The binder, a nanobody, covered a patch near the N-terminus of its target, a DUF2513 domain-containing protein from Gammaproteobacteria. This surface is built from helices and adjoining loops, and it mixes acidic and basic side chains with tyrosines, a leucine and several small residues.

Target sequence: MKIDHDYLKGLLEAFEDSGEPQTNIKLLLAQGYDYRTPEFLFHMRLLADRYLISRTNGGMGFGFSEASDSGGSWAVMPLRLTADGHDFLETMRNKEVWNTVKTGFKDASIGTLVDVSKRLFDGYVQKKIDGLLEQ

Starting nanobody: QVQLVESGGGLVQAGGSLRLSCAASGFESPIGAVYWYRQAPGKEREWVAAIRFIGGSAEYADSVKGRFTISRDNAKNTVYLQMNSLKPEDTAVYYCYVYQDSEYWGQGTQVTVSA

Backbone model:
């Protein structure tokens, strides 16, 4: 399964759109991110592997447990976007950064997407700082 | 009172098209997403498509990608499933579904695709 860039961004936004300092798989289901789909599990694993999301207690995992040869089970647990997760989402909201990432790095790993997005975004921030200093 | 009402089902020949509607009413909070499921005789209910109200993005099961399109009409609070290039294996009862603190299912609409 390949990374779906729009899914990844939308999932991070769903974490942020919670009216509480946390979310869970039932709240994400209500927002159109069905925890029972392979796409959800795939993207959640990538986010967890890079510590972009976490349990609110700092523990490992996000509620999925492999059990038998027929699949796994889900537990509802409180989850949050980490500071690194918020930083990554901020880069995705820059239209120029995100369009460049989606077209130029579409087959890149999650680690490369995070790194490239950060580098491109830092350039944008520097340009904005330069503009403010010219006043 | 919360209601989900599907319509637009029927009998169609293979290769044909149908458009299903899901009218949602009575929800006290804004709906976050609408899902379509289907259940063929003797089979488990399976997910087909979803549309997210924030951002408007859609997702599809692999079996229907490129043939089905989900959309919404905010003016009528209605979600549509446009089904093109229908196959006999698409024959099922189609349900719309919303999760908001609880599960809400429509009554279902029968789609029958003849060979």
């Amino acid at each position: 399964m390949k990374i779906d860039h729009d899914y990844l961004k939308g999932l991070l936004e769903a974490f942020e759109d919670s009216g509480e300092p946390q979310t869970n798989i039932k709240l994400l289901l209500a927002q159109g991110y069905d925890y029972r789909t392979p796409e959800f599990l795939f993207h959640m694993r990538l986010l967890a592997d890079r510590y972009l999301i976490s349990r609110t207690n700092g523990g490992m995992g996000f509620g999925f447990s492999e059990a038998s040869d027929s699949g796994g089970s889900w537990a509802v647990m409180p989850l949050r976007l980490t500071a690194d997760g918020h930083d990554f989402l901020e880069t995705m909201r820059n239209k120029e950064v995100w369009n460049t990432v989606k077209t130029g790095f579409k087959d890149a790993s999650i680690g490369t997407l995070v790194d490239v997005s950060k580098r491109l975004f830092d350039g944008y921030v520097q340009k904005k700082i330069d503009g403010l200093l010219e006043q | 009172q919360v209601q989900l009402v599907e319509s637009g089902g029927g009998l169609v020949q293979a290769g044909g098209s149908l458009r299903l509607s899901c009218a949602a009413s009575g929800f006290e909070s804004p709906i976050g997403a609408v899902y379509w499921y289907r259940q063929a005789p003797g089979k488990e209910r399976e997910w087909v498509a979803a549309i997210r109200f924030i951002g408007g993005s859609a997702e599809y099961a692999d079996s229907v990608k490129g043939r089905f399109t989900i959309s919404r009409d905010n003016a009528k609070n209605t979600v549509y499933l446009q089904m093109n290039s229908l196959k006999p294996e698409d024959t099922a009862v189609y349900y719309c579904y919303v999760y908001q603190d609880s599960e809400y299912w429509g009554q279902g609409t029968q789609v029958t695709v003849s060979a």

All structures and binding effects were computed with a model rather than measured. Residues are numbered sequentially along each chain, not by an antibody scheme. Each step edited the incumbent, meaning the best design up to that point.

## Step 1: A33S+Y99L

Binder Ala33, in CDR1, made a backbone-to-backbone hydrogen bond with target Ala30 and rested against target Gln31. Binder Tyr99, in CDR3, lay across target Lys26, Leu29 and Ala30. The binder bearing A33S+Y99L was predicted to underperform the starting design by a wide margin and was dropped. It could not be placed reliably on the target, so there were no contacts to show which edit was responsible.

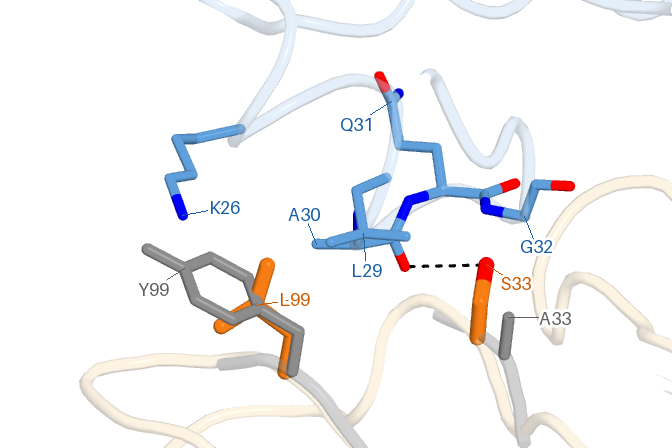
A33S+Y99L, with old side chains in gray, new ones in orange, and target Lys26, Leu29, Ala30 and Gln31 in blue. The close-ups each come from a single predicted structure, whose polar contacts are dashed; only those that persist from model to model count as bonds in the text.

## Step 2: Y99T

Y99T alone removed the binder's ring over target Lys26, Leu29 and Ala30. The computed verdict was neutral for binding, and the starting design stayed. Thr99 still reached target Leu29 and Ala30, while binder Tyr35 and Tyr37 lost hydrogen bonds to target Tyr33 and Asp34, respectively. An aromatic ring at position 99 therefore seemed dispensable.

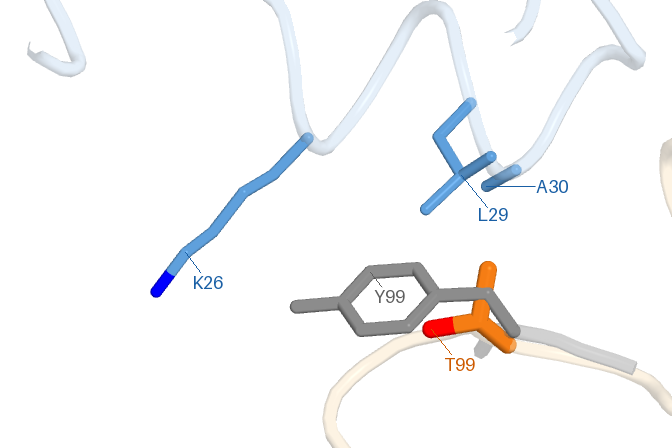
Y99T beside target Lys26, Leu29 and Ala30.

## Step 3: A58T+E59D

In CDR2, binder Ala58 had no persistent target contact, while Glu59 leaned on target Tyr7 and sat near the like charge of target Glu39. By prediction, A58T+E59D probably improved binding, and both edits were carried forward. Thr58 made no lasting contact either, and Asp59 lay near target Asp4 and Glu39. With the charge conflict still present, the contacts did not explain the gain, and neither edit could be credited alone.

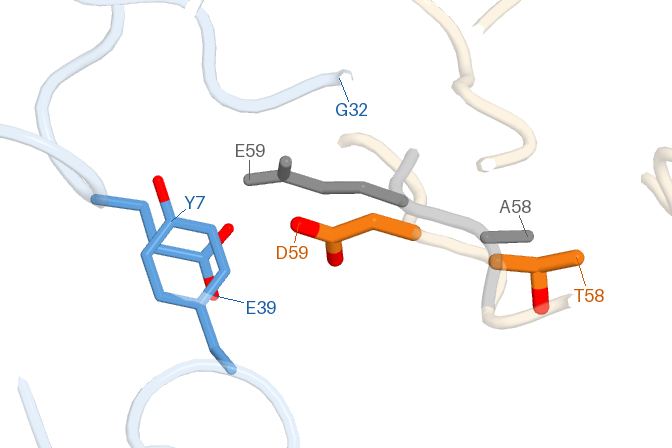
A58T+E59D with target Tyr7, Gly32 and Glu39.

## Step 4: Y35L

Binder Tyr35, in CDR1, hydrogen-bonded to the backbone of target Leu29, Gly32 and Tyr33 and pressed against target Leu29, Gly32 and Asp34. The binder bearing Y35L outperformed the incumbent in the model and replaced it.

Leu35 touched only target Gly32, but its neighbours adjusted. Binder Trp47 reached target Glu39, binder Ala50 met target Gly32, and binder Arg52 left that glycine and gained target Ala14. Binder Asp59 was also no longer close to target Glu39. Removing the tyrosine may have let the surrounding surface fit better, outweighing the lost hydrogen bonds.

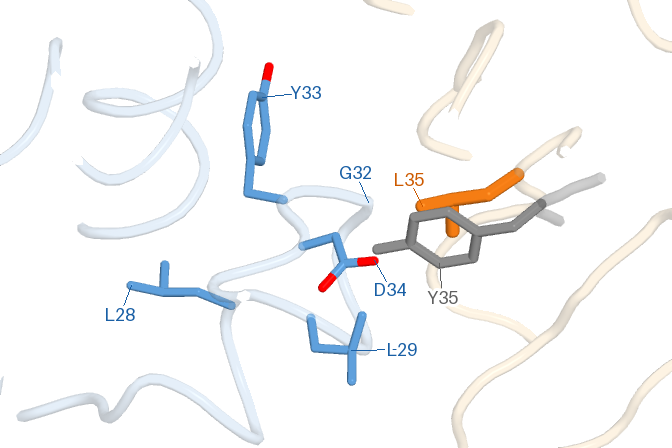
Y35L against target Leu29, Gly32, Tyr33 and Asp34.

## Step 5: D59V

Binder Asp59 now touched target Tyr7 and Tyr33, hydrogen-bonding to the latter and to the backbone of the former, but it remained near target Asp4. D59V was predicted to stabilize binding and was kept. Val59 nestled against both tyrosines, while binder Arg52 lost a hydrogen bond to the backbone of target Gln31. A small nonpolar side chain plausibly suited these rings, avoiding both charge repulsion and the cost of stripping water from a carboxylate.

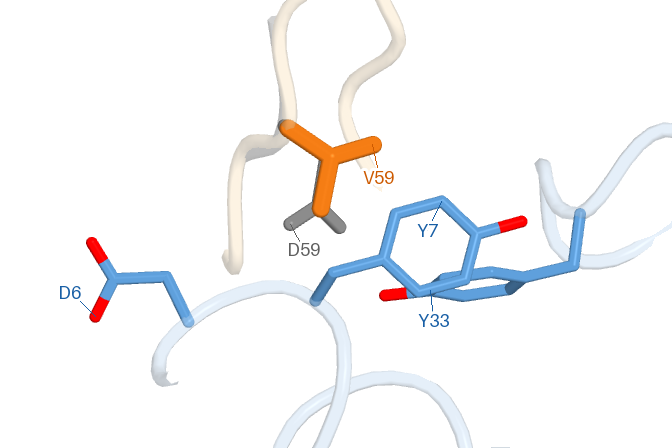
D59V beside target Asp6, Tyr7 and Tyr33.

## Step 6: G32Y

The binder's own Gly32, in CDR1, only grazed target Ala30 and Gln31. G32Y probably made no difference to modelled binding and was not kept. The new ring lay against target Gln31, a contact perhaps too peripheral to matter.

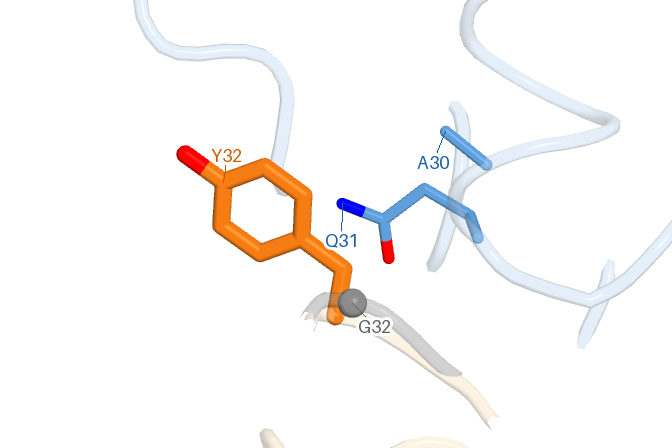
Binder edit G32Y near target Ala30 and Gln31.

## Step 7: L35F

Binder Leu35 rested on target Gly32. The binder bearing L35F was predicted to perform like the incumbent, so leucine stayed. Phe35 covered target Leu29, Gly32 and Asp34, and binder Arg52 regained its bond to the backbone of target Gln31. Since a ring was tolerated, tyrosine's earlier disadvantage may have come from accommodating its hydroxyl, although position 59 had changed in between.

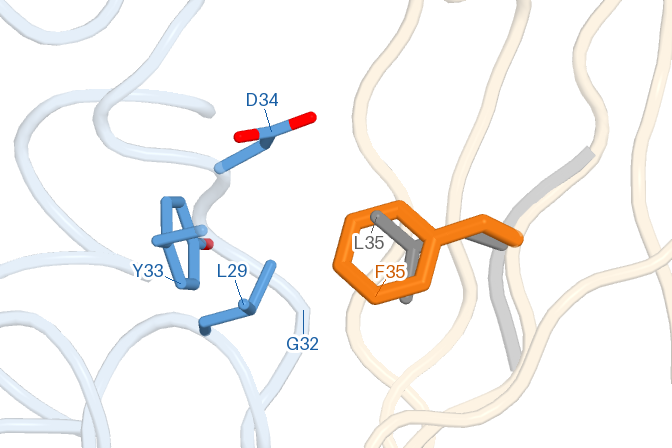
L35F against target Leu29, Gly32, Tyr33 and Asp34.

## Step 8: G32A

G32A added a methyl group to binder Gly32, at the fringe of target Ala30 and Gln31. The prediction was neutral for binding, and the incumbent stood. The alanine made equally faint contact, and binder Ala33 lost its backbone hydrogen bond to target Ala30, apparently at little cost.

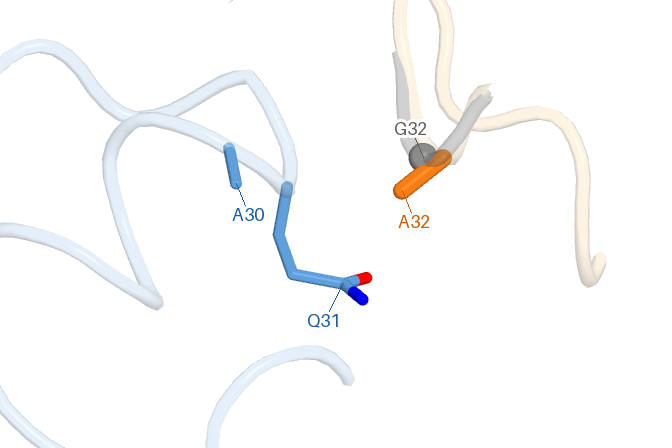
Binder edit G32A near target Ala30 and Gln31.

## Step 9: A50T+Y99F

Binder Ala50, in CDR2, touched target Gly32, and binder Tyr99 spanned target Lys26, Leu29 and Ala30. A50T+Y99F probably left predicted binding unchanged, and neither edit was retained. Thr50 kept its contact and added a hydrogen bond to the backbone of target Gly32, while Phe99 kept the tyrosine's partners. Binder Arg52 bonded to the backbone of target Gln31, and binder Val59 reached target Asp6. The new hydrogen bonds may merely have replaced bonds to water.

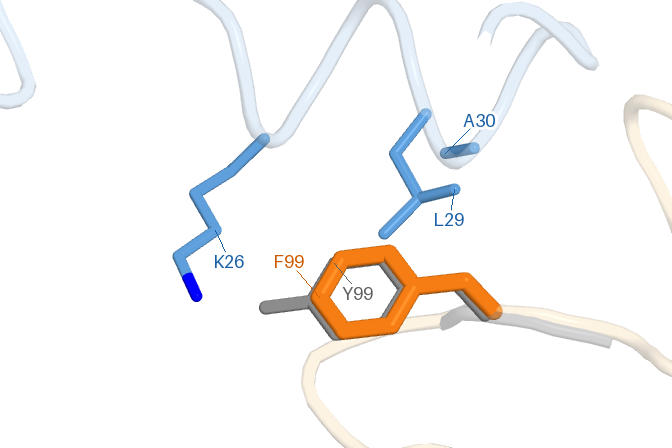
Y99F over target Lys26, Leu29 and Ala30.

## Step 10: Y99F

Y99F alone removed the hydroxyl from the binder ring lying on target Lys26, Leu29 and Ala30. This binder performed like the incumbent in the model and was set aside. Phe99 made the same contacts, suggesting that the hydroxyl contributed little, and that A50T had also been roughly neutral in step 9.

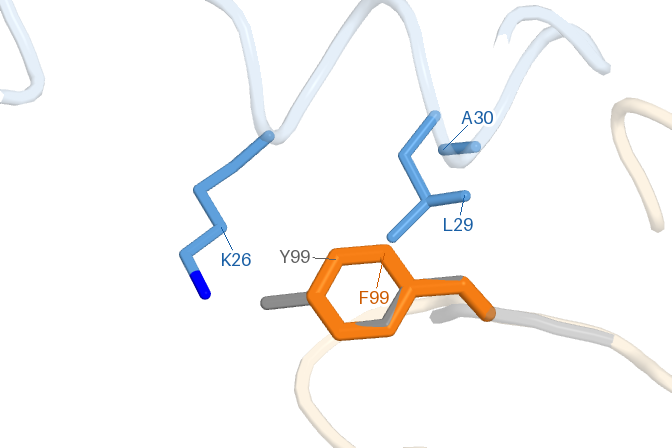
Y99F beside target Lys26, Leu29 and Ala30.

## Step 11: R52Y+S57T

Binder Arg52, in CDR2, formed a salt bridge with target Asp17, hydrogen-bonded to target Gln31 and lay along target Ala14, Gln31 and Tyr33. Binder Ser57 only brushed target Gly10, Glu13 and Tyr33. The computed verdict on R52Y+S57T was strongly destabilizing for binding, and the pair was discarded. No dependable binding arrangement emerged. Loss of the salt bridge was a likely cause, though neither edit was tested separately.

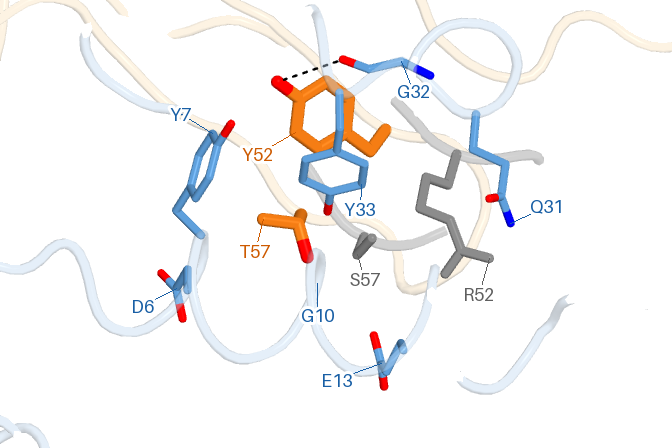
R52Y+S57T with target Gly10, Glu13, Gln31 and Tyr33.

## Step 12: A33R+Y99S

Binder Ala33 held the backbone of target Ala30 and touched target Gln31, while binder Tyr99 covered target Lys26, Leu29 and Ala30. By prediction, A33R+Y99S probably impaired binding severely, and the incumbent stayed.

The binder shifted on the target. Arg33 met target Ala14 and Gln31 and formed a salt bridge with target Asp17, whereas Ser99 scarcely reached target Ala30. Other contacts formed, but binder Leu35 lost target Gly32, binder Tyr37 lost target Asp34, and binder Trp47 lost target Thr37. Adding bulk at one position while removing it at the other may have tipped the binder out of place.

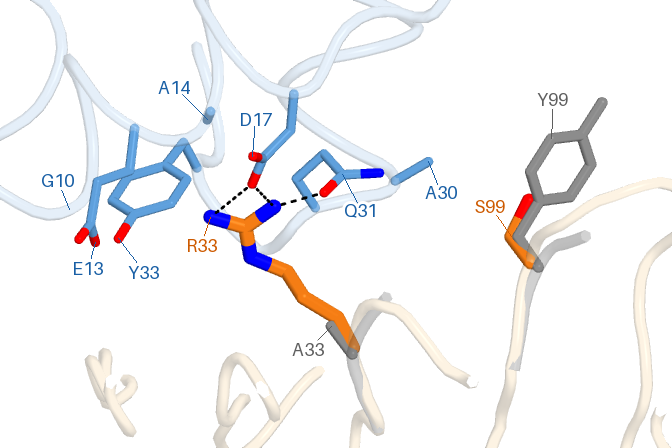
A33R+Y99S, with the old binder laid onto the new pose, near target Ala14, Asp17, Ala30 and Gln31.

## Step 13: G32K

G32K put a positive charge where binder Gly32 skimmed target Ala30 and Gln31. The resulting binder was predicted to match the incumbent and was not adopted. The lysine leaned on target Gln31 without forming a salt bridge, so its charge presumably stayed in solvent.

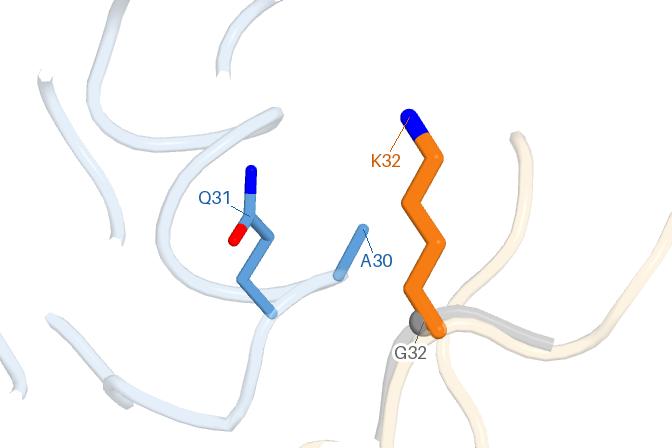
Binder edit G32K near target Ala30 and Gln31.

## Step 14: E103K

Binder Glu103, in CDR3, formed a salt bridge with target Arg36. E103K was computed to be strongly destabilizing for binding and was rejected. The binder took up a different pose, with Lys103 only just reaching target Asp17. Reversing the charge likely turned attraction to target Arg36 into repulsion, disfavoring the original arrangement.

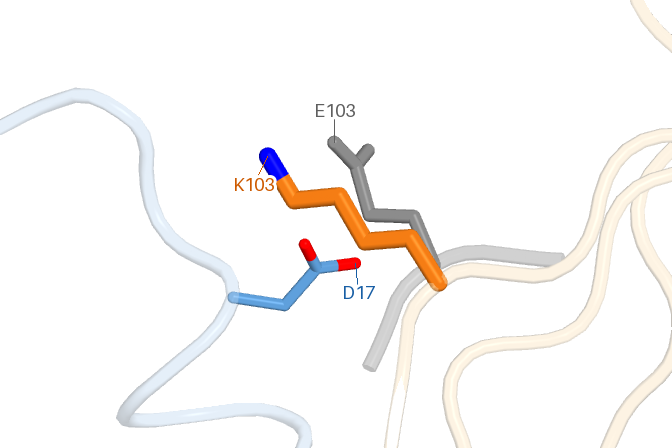
E103K, with the old binder laid onto the new pose, near target Asp17.

## Step 15: L35Y+V59F

Binder Leu35 sat on target Gly32, and binder Val59 on target Tyr7 and Tyr33. In the model, L35Y+V59F probably weakened binding greatly, and it was not kept. Tyr35 hydrogen-bonded to the backbone of target Leu29, Gly32, Tyr33 and Asp34, and Phe59 spread over target Asp6, Tyr7, Gly10 and Tyr33. Binder Ala50, however, lost touch with target Gly32. Despite their added contacts, the larger side chains may have propped the surfaces apart. Step 4 had already disfavored Tyr35, but the share due to Phe59 remained unknown.

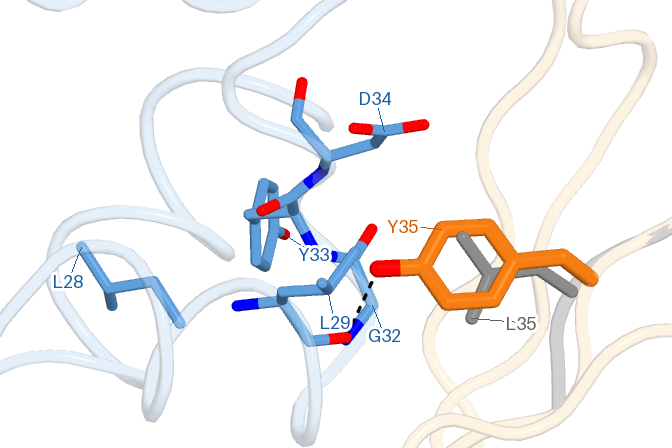
L35Y against target Leu29, Gly32, Tyr33 and Asp34.

## Step 16: E103D

E103D shortened the binder acid that paired with target Arg36. The binder bearing it was predicted to perform like the incumbent, so glutamate stayed. Asp103 made only marginal contact with that arginine. Together with step 14, this suggested that the sign of the charge mattered more than a close salt bridge.

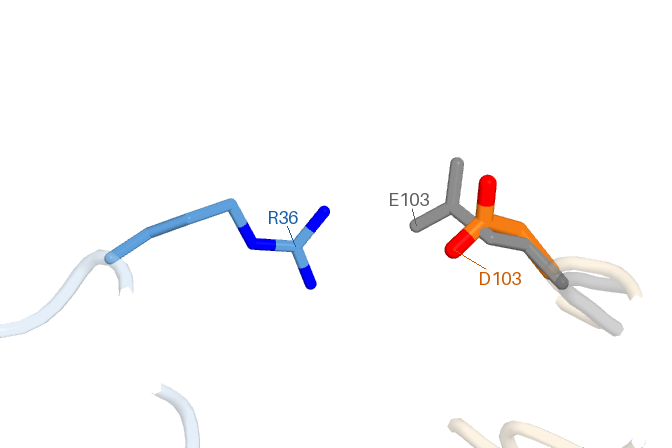
E103D beside target Arg36.

## Step 17: V59E+E103D

Binder Val59 lay against target Tyr7 and Tyr33, and binder Glu103 paired with target Arg36. The predicted verdict on V59E+E103D was destabilizing for binding, and the incumbent remained. Glu59 touched and hydrogen-bonded to both tyrosines (Tyr7 through its backbone) but came near the negative charge of target Asp4. Asp103 hardly reached target Arg36, and binder Ser57 gained a hydrogen bond to target Glu13. Because E103D alone had been neutral, the acid at position 59 was the likelier cause, consistent with step 5.

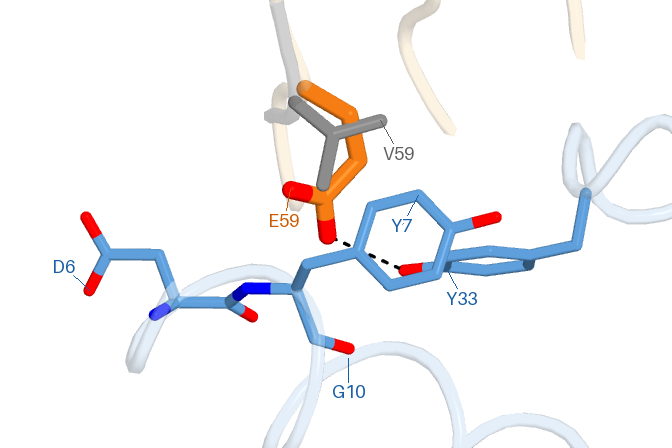
V59E among target Asp6, Tyr7, Gly10 and Tyr33.

## Step 18: G32R

Binder Gly32 made only glancing contact with target Ala30 and Gln31. G32R probably had no effect on computed binding and was not carried forward. The arginine rested on target Ala30 without a salt bridge, again suggesting a tolerant position at the rim.

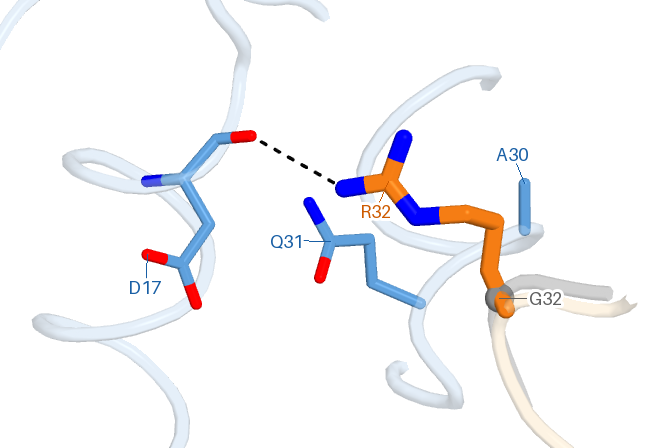
Binder edit G32R with target Asp17, Ala30 and Gln31.

## The best design

The best design carried Y35L+A58T+E59V, accumulated in steps 3, 4 and 5. It was predicted to bind far better than the starting nanobody, with a confidently modelled interface.

Final sequence: QVQLVESGGGLVQAGGSLRLSCAASGFESPIGAVLWYRQAPGKEREWVAAIRFIGGSTVYADSVKGRFTISRDNAKNTVYLQMNSLKPEDTAVYYCYVYQDSEYWGQGTQVTVSA

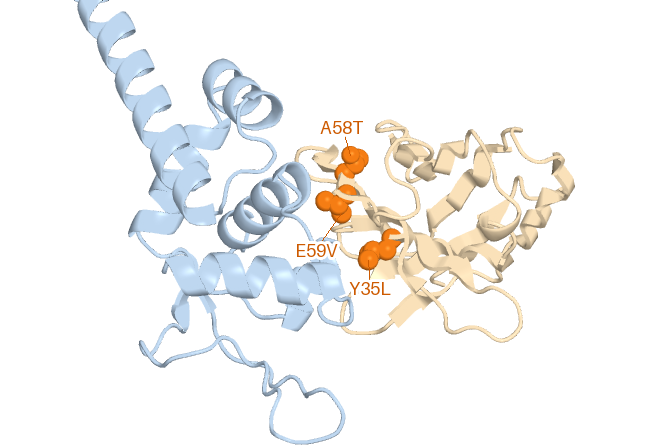
The whole final complex, with the target in pale blue, the binder in pale orange and side chains that differ from the start as orange spheres.

## What the target wants from a binder

The predictions favored nonpolar side chains at two binder positions: leucine or phenylalanine at 35, over target Gly32, and valine at 59, against target Tyr7 and Tyr33. Around these, they favored complementary charges, with an acid at binder position 103 facing target Arg36 and, less certainly, binder Arg52 facing target Asp17.

Binder Ala33 and Tyr99 covered the target helix around Ala30. Position 99 also accepted phenylalanine or threonine, and binder position 32 accepted every replacement tried without gain. Several unedited binder residues completed the modelled interface: Tyr37 with target Asp34, Trp47 with target Tyr7, Thr37 and Glu39, Lys65 with target Asp4, and Tyr97 with target Leu29 and Arg36.

On the binder, the predictions disfavored tyrosine at 35, an acid at 59 and lysine at 103. Replacing Ala33 or Arg52, or putting phenylalanine at 59, also looked risky, although that evidence came only from paired edits. Overall, predicted binding appeared to depend more on fit and compatible charge than on extra hydrogen bonds.